The target is an immunity protein 35 domain-containing protein from Chryseobacterium sp. Leaf405, possibly a single domain of it: MLTDKEMLEIANKYIKELEQQTNMELEIPKDFVRKSYGNIYDYVGKNRRLAGNAPFLVENMTGKIVVFGTSEDDNYYIREYEAGRWPKISMKKS

The starting binder is a nanobody (VHH): DVQLVESGGGLVQPGGSLRLSCAASESFSLSGIVAWYRQGPGEQRELVAVIFTSGDTFYADSVKGRFTISRDNAKNMVYLLMSNLRPEDTAVYYCNRLTNDPWGQGTQVTVSS

Predicted complex (target, then binder):
Amino acid sequence: MLTDKEMLEIANKYIKELEQQTNMELEIPKDFVRKSYGNIYDYVGKNRRLAGNAPFLVENMTGKIVVFGTSEDDNYYIREYEAGRWPKISMKKS
Amino acid sequence: DVQLVESGGGLVQPGGSLRLSCAASESFSLSGIVAWYRQGPGEQRELVAVIFTSGDTFYADSVKGRFTISRDNAKNMVYLLMSNLRPEDTAVYYCNRLTNDPWGQGTQVTVSS
Repeated sequence: MLTDKEMLEIANKYIKELEQQTNMELEIPKDFVRKSYGNIYDYVGKNRRLAGNAPFLVENMTGKIVVFGTSEDDNYYIREYEAGRWPKISMKKS
Repeated sequence: DVQLVESGGGLVQPGGSLRLSCAASESFSLSGIVAWYRQGPGEQRELVAVIFTSGDTFYADSVKGRFTISRDNAKNMVYLLMSNLRPEDTAVYYCNRLTNDPWGQGTQVTVSS
């Protein structure tokens, strides 16, 4: 199981990817939501306000990054994740 | 359609080395964020290493300094070089992206004297 330090390291590296995609400087606030299955992080712009950014979960067993949506509040996505309905699963079968 | 194939596993002595390969079809790109995982007997699947789009890497503490993840974008391949293997590294190893893709079959690594 990943530690808080390890999950934050993954989170920061993911944000570095987003910086490249958005051409913006981003940071993760010190506050995060701890769950039994992982840590939920937000992110903000260092020099300007963001619109439409969504928090993301780093799972403590896998390090998998689960990005929440922006069309509902955060509690909606948390409930959907805990129920096994988020993220939406591809219906393609091998 | 899309197939993710792990390979390169086998039986190896403690202290030995193996290189695992993660291959995918042309339509299943491995140029983004890709990770290796492992699942030992009776255990949950755990993260081993991640390679990010930039080429930056992450390693679980249990494998730091012994394992190296790498990628060849031209071949659409991701690798895990495992060195100084220990019995506790025995597991089925999987590669996957950080998306909703199904898991592959994995490749068995067994470290035994």

The site combines a helical face of the target, from Glu6 to Gln20, with strand residues Gly63 to Ile65 and loop residues Leu2, Met61 and Thr62. At the start, the binder's CDR1 and CDR2 loops meet the helical face, CDR3 lies against the strand, and the framework covers target Met61 and Thr62. Numbering is sequential along each chain and follows no antibody scheme.

All structures and binding effects here come from computation, not measurement. Each candidate makes one swap in the best design so far, called the baseline.

## Candidate 1: T99I

With T99I in CDR3, predicted binding is essentially unchanged. The binder's Thr99 makes a backbone hydrogen bond to target Lys64, whereas isoleucine only grazes target Ile65. Binder Arg97 picks up a backbone hydrogen bond to Lys64, which may offset the loss. The baseline stays.

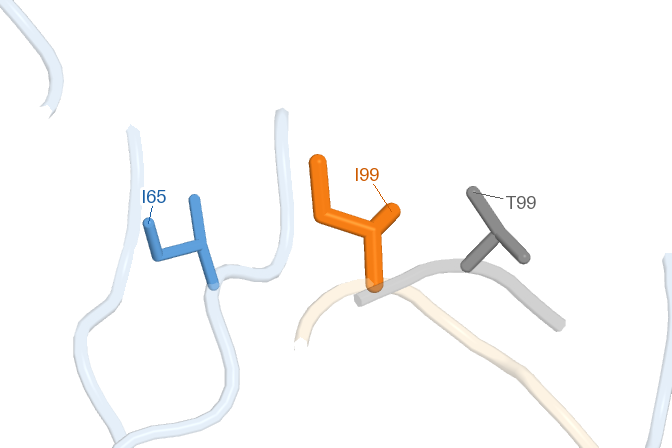
T99I is shown near target Ile65, with the old side chain gray, the new one orange and target residues blue. Only one of the repeated predictions is pictured each time, with dashes for its possible hydrogen bonds; the text counts only contacts that most of the models share.

## Candidate 2: N100T

The neighboring swap, N100T, ranks level with the baseline and is not kept. Asparagine and threonine both rest against target Pro87, so this contact seems indifferent to which of the two small polar side chains supplies it.

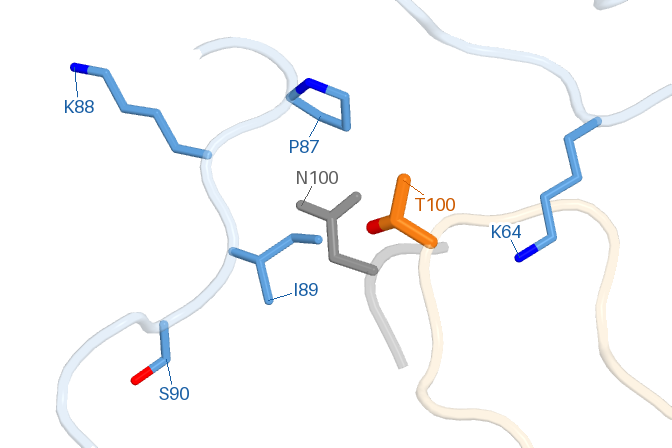
N100T is shown with target Lys64 and Pro87 through Ser90.

## Candidate 3: F52Q

F52Q, in CDR2, makes the modelled interaction much weaker and is rejected. The binder's Phe52 lies against target Lys13 and Glu17, charged residues whose carbon stems can support a flat ring. With flexible, polar glutamine there, the binder cannot be placed reliably, which suggests that the ring helps anchor it.

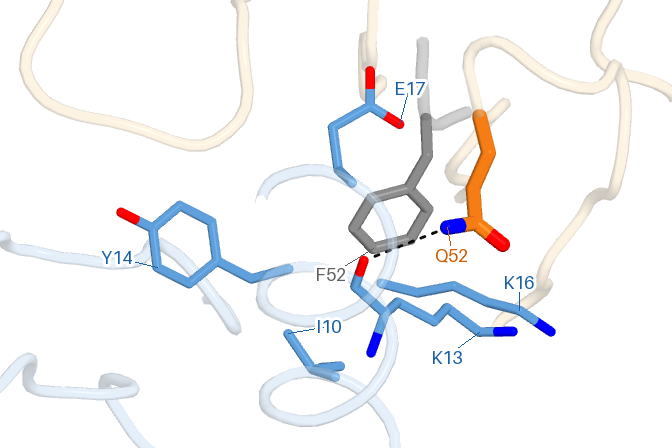
F52Q is shown with target Ile10, Lys13, Tyr14, Lys16 and Glu17.

## Candidate 4: L98P

L98P ranks far worse than the baseline. Leu98, in CDR3, contacts Lys64 and Ile65 on the target strand, while the proline variant has no dependable binding geometry. Proline restricts the backbone and lacks an amide hydrogen, and either feature could be a poor fit beside a strand.

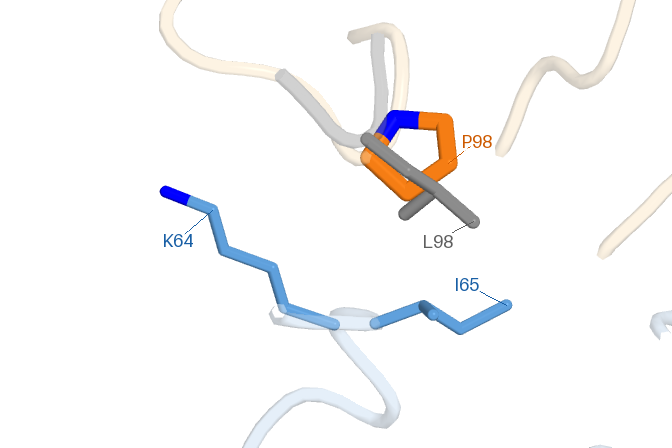
L98P is shown with target Lys64 and Ile65.

## Candidate 5: F58Q

F58Q is expected to reduce affinity, so it is set aside. In CDR2, Phe58 covers a patch formed by target Leu2, Glu6, Glu9 and Ile10. The glutamine variant's placement is uncertain, but a narrow polar side chain probably covers the leucine and isoleucine less well than a ring.

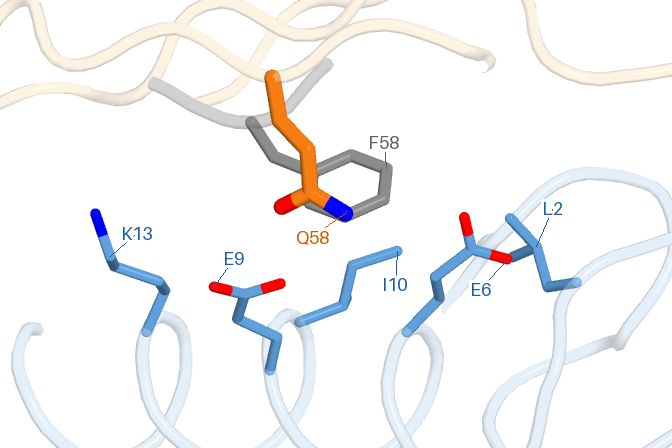
F58Q is shown with target Leu2, Glu6, Glu9, Ile10 and Lys13.

## Candidate 6: T99F

T99F scores about the same as the baseline. Phenylalanine retains threonine's backbone hydrogen bond to target Lys64 and adds packing against target Tyr14 and Ile65. The extra contact brings no evident gain, and Thr99 stays.

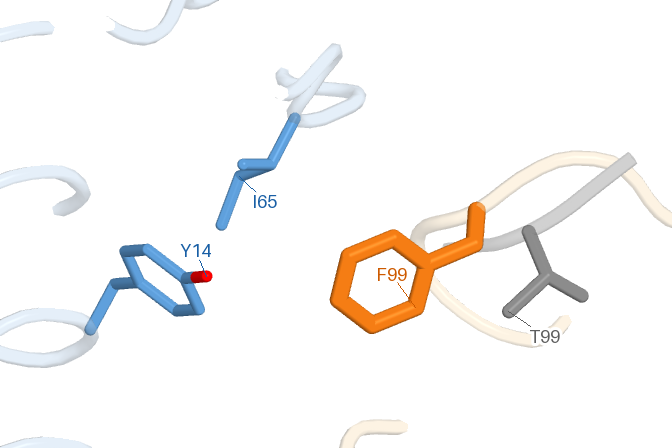
T99F is shown with target Tyr14 and Ile65.

## Candidate 7: F52L

With F52L, predicted binding is much weaker, and the swap is dropped. Phe52's contacts with target Lys13 and Glu17 give way to an uncertain docking arrangement. Leucine is still hydrophobic, so its resemblance in outcome to glutamine points to a need for the ring's size or flatness.

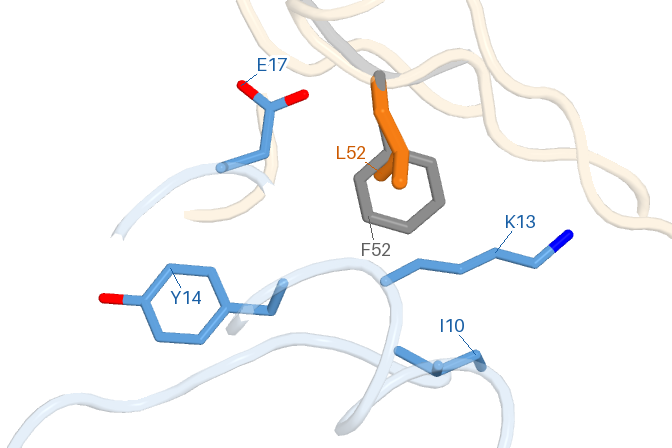
F52L, laid onto the earlier design's pose, is shown with target Ile10, Lys13, Tyr14 and Glu17.

## Candidate 8: L98E

L98E leaves the modelled interaction about as strong as before and is not adopted. Leucine's packing against target Lys64 and Ile65 becomes a light touch on those residues and Gly63. Meanwhile, binder Asn100 gains a hydrogen bond to Lys64, perhaps compensating for the looser fit.

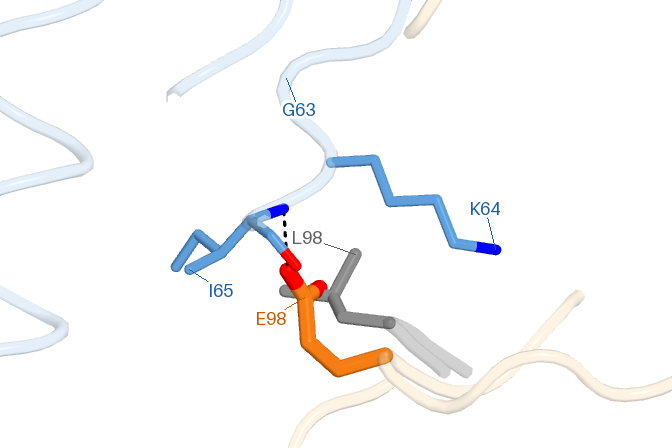
L98E is shown with target Gly63, Lys64 and Ile65.

## Candidate 9: I33P

I33P, in CDR1, is superior by the score and becomes the baseline. Proline sits against target Glu17, as isoleucine does, but binder Asp56 now gains a salt bridge to target Lys16. A stiffer CDR1 may settle the adjacent CDR2 more favorably against the helix.

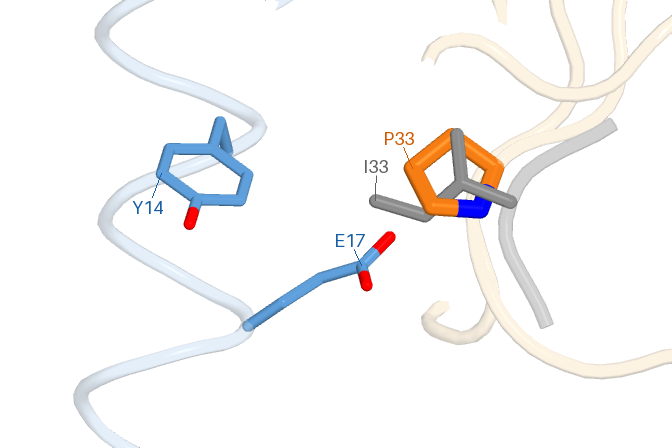
I33P is shown with target Tyr14 and Glu17.

## Candidate 10: N100G

N100G is expected to enhance affinity and joins Pro33 in the baseline. Asparagine leans on target Pro87, whereas glycine only brushes target Lys64 and Ser90. These contacts do not explain the gain, though glycine's backbone freedom might let CDR3 fit the strand more easily.

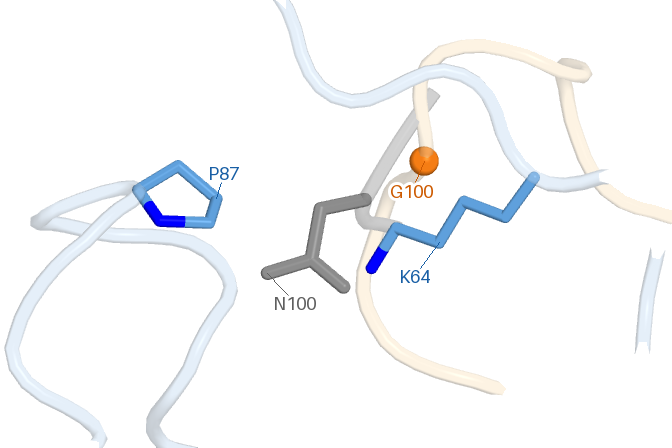
N100G is shown with target Lys64 and Pro87.

## Candidate 11: F52N

F52N is far inferior by the score and is discarded. In the current baseline, Phe52 lies among target Ile10, Lys13, Tyr14 and Glu17. Asparagine yields no trustworthy pose, as with glutamine and leucine, again suggesting that this surface needs a broad ring.

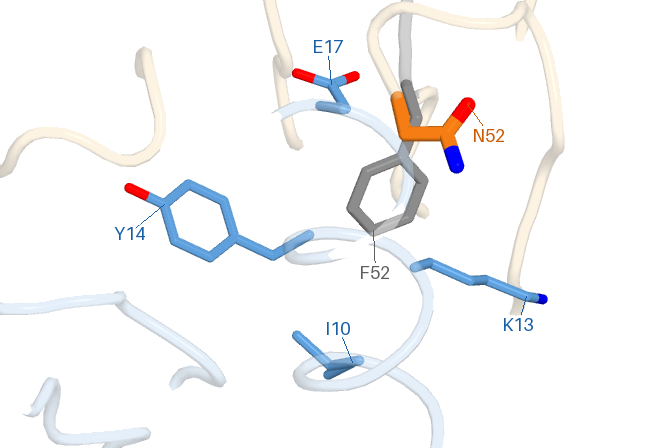
F52N, laid onto the earlier design's pose, is shown with target Ile10, Lys13, Tyr14 and Glu17.

## Candidate 12: L98E

Applied to the baseline with Pro33 and Gly100, L98E makes predicted binding much weaker. Glutamate preserves leucine's packing and its backbone-to-backbone hydrogen bond with target Ile65. Elsewhere, binder Tyr37 loses its hydrogen bond to the backbone of target Thr62, and binder Phe52 loses contact with target Ile10.

The same swap is neutral in candidate 8, where Asn100 is available to bond with target Lys64. Losing that compensation could expose the cost of a charge beside hydrophobic Ile65, although the two backgrounds also differ at position 33. Leu98 stays.

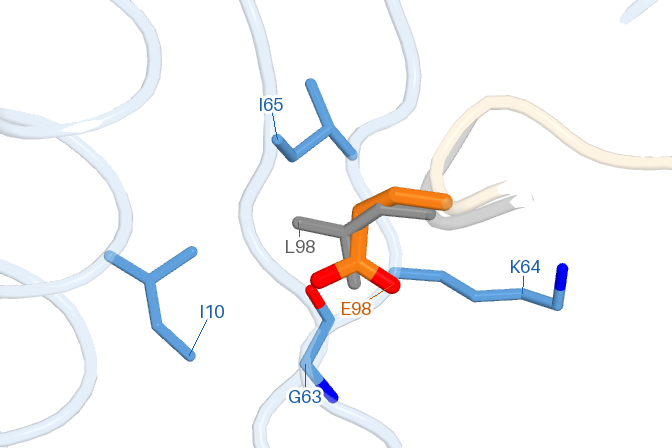
L98E is shown with target Ile10, Gly63, Lys64 and Ile65.

## Candidate 13: T57R

T57R, in CDR2, ranks worse and is not kept. Both residues make the same backbone hydrogen bond to target Lys13, so the contacts leave the decline unexplained. One possibility is that branched threonine better supports the local backbone shape.

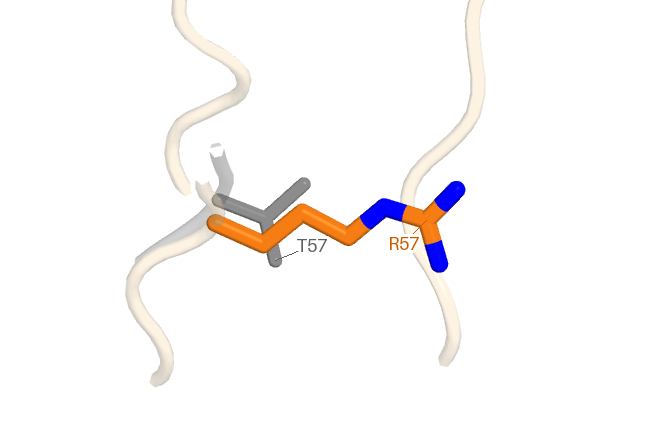
T57R is shown with no target residue close enough to be drawn.

## Candidate 14: F58H

The modelled interaction gets much weaker with F58H, and phenylalanine stays. Histidine still contacts target Glu6 and Ile10 but gives up target Leu2 and Glu9. Together with the glutamine result, this suggests that the patch favors a large nonpolar surface, which a smaller, polar ring cannot provide.

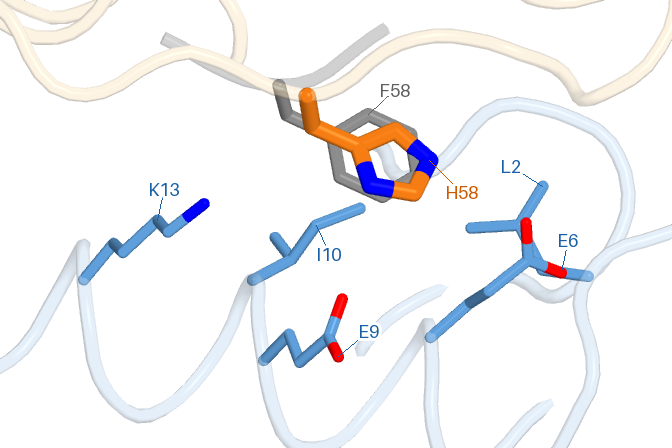
F58H is shown with target Leu2, Glu6, Glu9, Ile10 and Lys13.

## Candidate 15: G32N

G32N is inferior by the score and is rejected. Gly32, in CDR1, just reaches target Glu17, while asparagine makes no consistent contact with the target. So small a contact is an unlikely explanation by itself, and the loop may depend on glycine's flexibility next to Pro33.

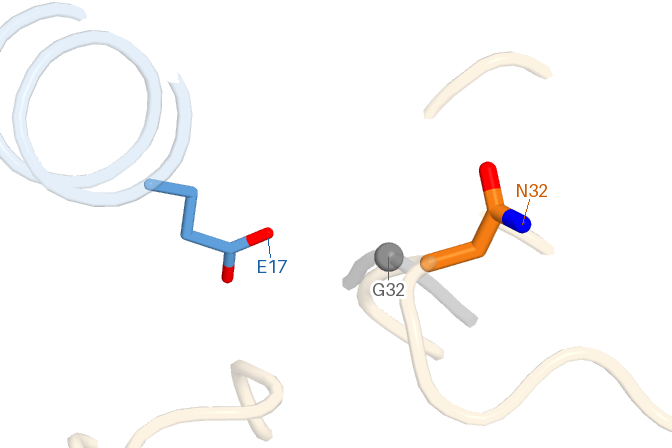
G32N is shown with target Glu17.

## Candidate 16: T99Y

T99Y is expected to reduce affinity, so Thr99 remains. Threonine now rests on target Ile65. Tyrosine contacts target Tyr14 as well, but binder Phe52 loses its contact with target Ile10. Phenylalanine reaches the same two residues without a penalty in candidate 6, so the cost may come from the hydroxyl or from the changed baseline.

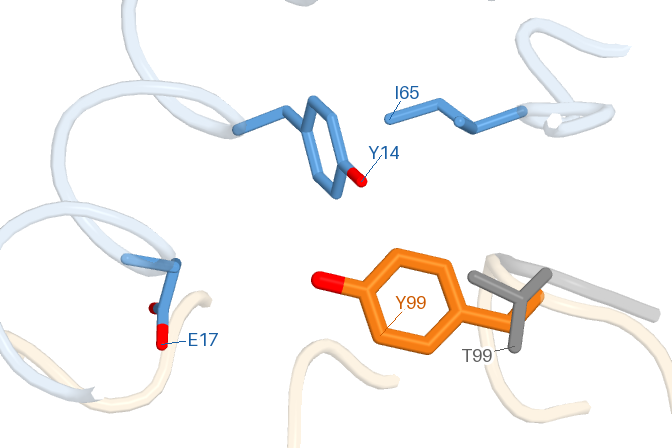
T99Y is shown with target Tyr14, Glu17 and Ile65.

## Candidate 17: D56N

D56N ranks far worse, and the baseline stands. Asp56, in CDR2, lies against target Lys13 and forms a salt bridge with target Lys16. Asparagine keeps the packing but loses the bridge. Because the two side chains are nearly the same size, the missing negative charge is the likely cause.

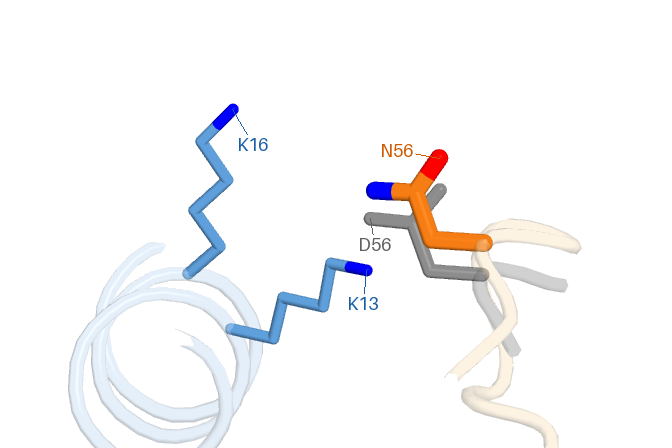
D56N is shown with target Lys13 and Lys16.

## Candidate 18: S54T

With S54T, predicted binding is stronger, and the swap enters the baseline. Ser54, in CDR2, only skims target Glu17 and Gln20, whereas threonine packs against target Lys16 and Glu17. Its added methyl group probably fills space along their carbon stems while the hydroxyl is retained.

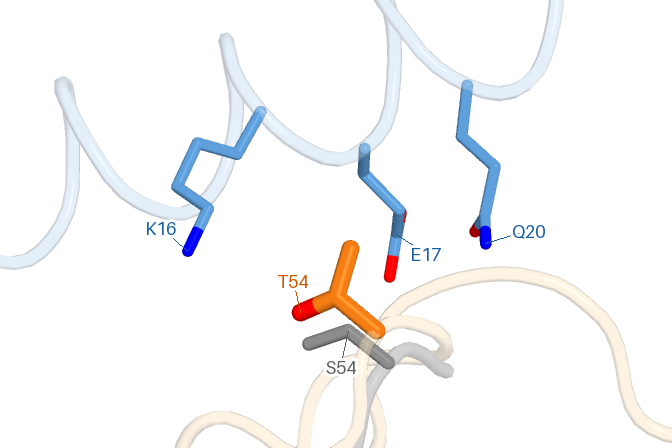
S54T is shown with target Lys16, Glu17 and Gln20.

## The resulting design

The best design carries I33P, N100G and S54T. It ranks far better than the starting nanobody, and its interface is predicted with confidence.

Its sequence is: DVQLVESGGGLVQPGGSLRLSCAASESFSLSGPVAWYRQGPGEQRELVAVIFTTGDTFYADSVKGRFTISRDNAKNMVYLLMSNLRPEDTAVYYCNRLTGDPWGQGTQVTVSS

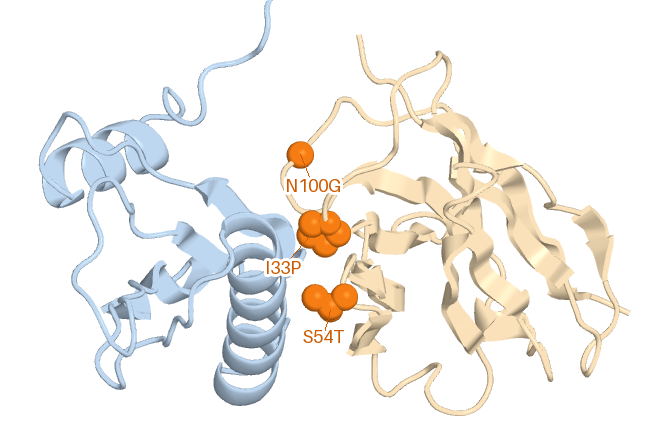
The whole final complex is shown with the target pale blue, the binder pale orange and side chains that differ from the start as orange spheres.

## What the target favors

On the helical face, the predictions favor two phenylalanines from the binder: Phe52 among target Ile10, Lys13, Tyr14 and Glu17, and Phe58 over target Leu2, Glu6, Glu9 and Ile10. They also favor a negative charge at binder position 56, facing target Lys16. Around these, compact threonines suit binder positions 54 and 57, and binder Thr53 hydrogen-bonds to target Glu17. CDR1 does best with Gly32 and Pro33.

Along the target strand, the predictions favor binder Leu98, which supplies nonpolar packing and a backbone hydrogen bond to target Ile65, and glycine at binder position 100. The framework's Tyr37 and Leu47 cover target Thr62, though neither is varied here.

The modelled results argue against smaller or more polar replacements for either phenylalanine, neutralizing Asp56, and putting arginine at 57 or asparagine at 32. They also disfavor proline at 98, and glutamate there once Pro33 and Gly100 are present. Larger side chains at binder position 99 bring no predicted benefit, even when they touch more of the target.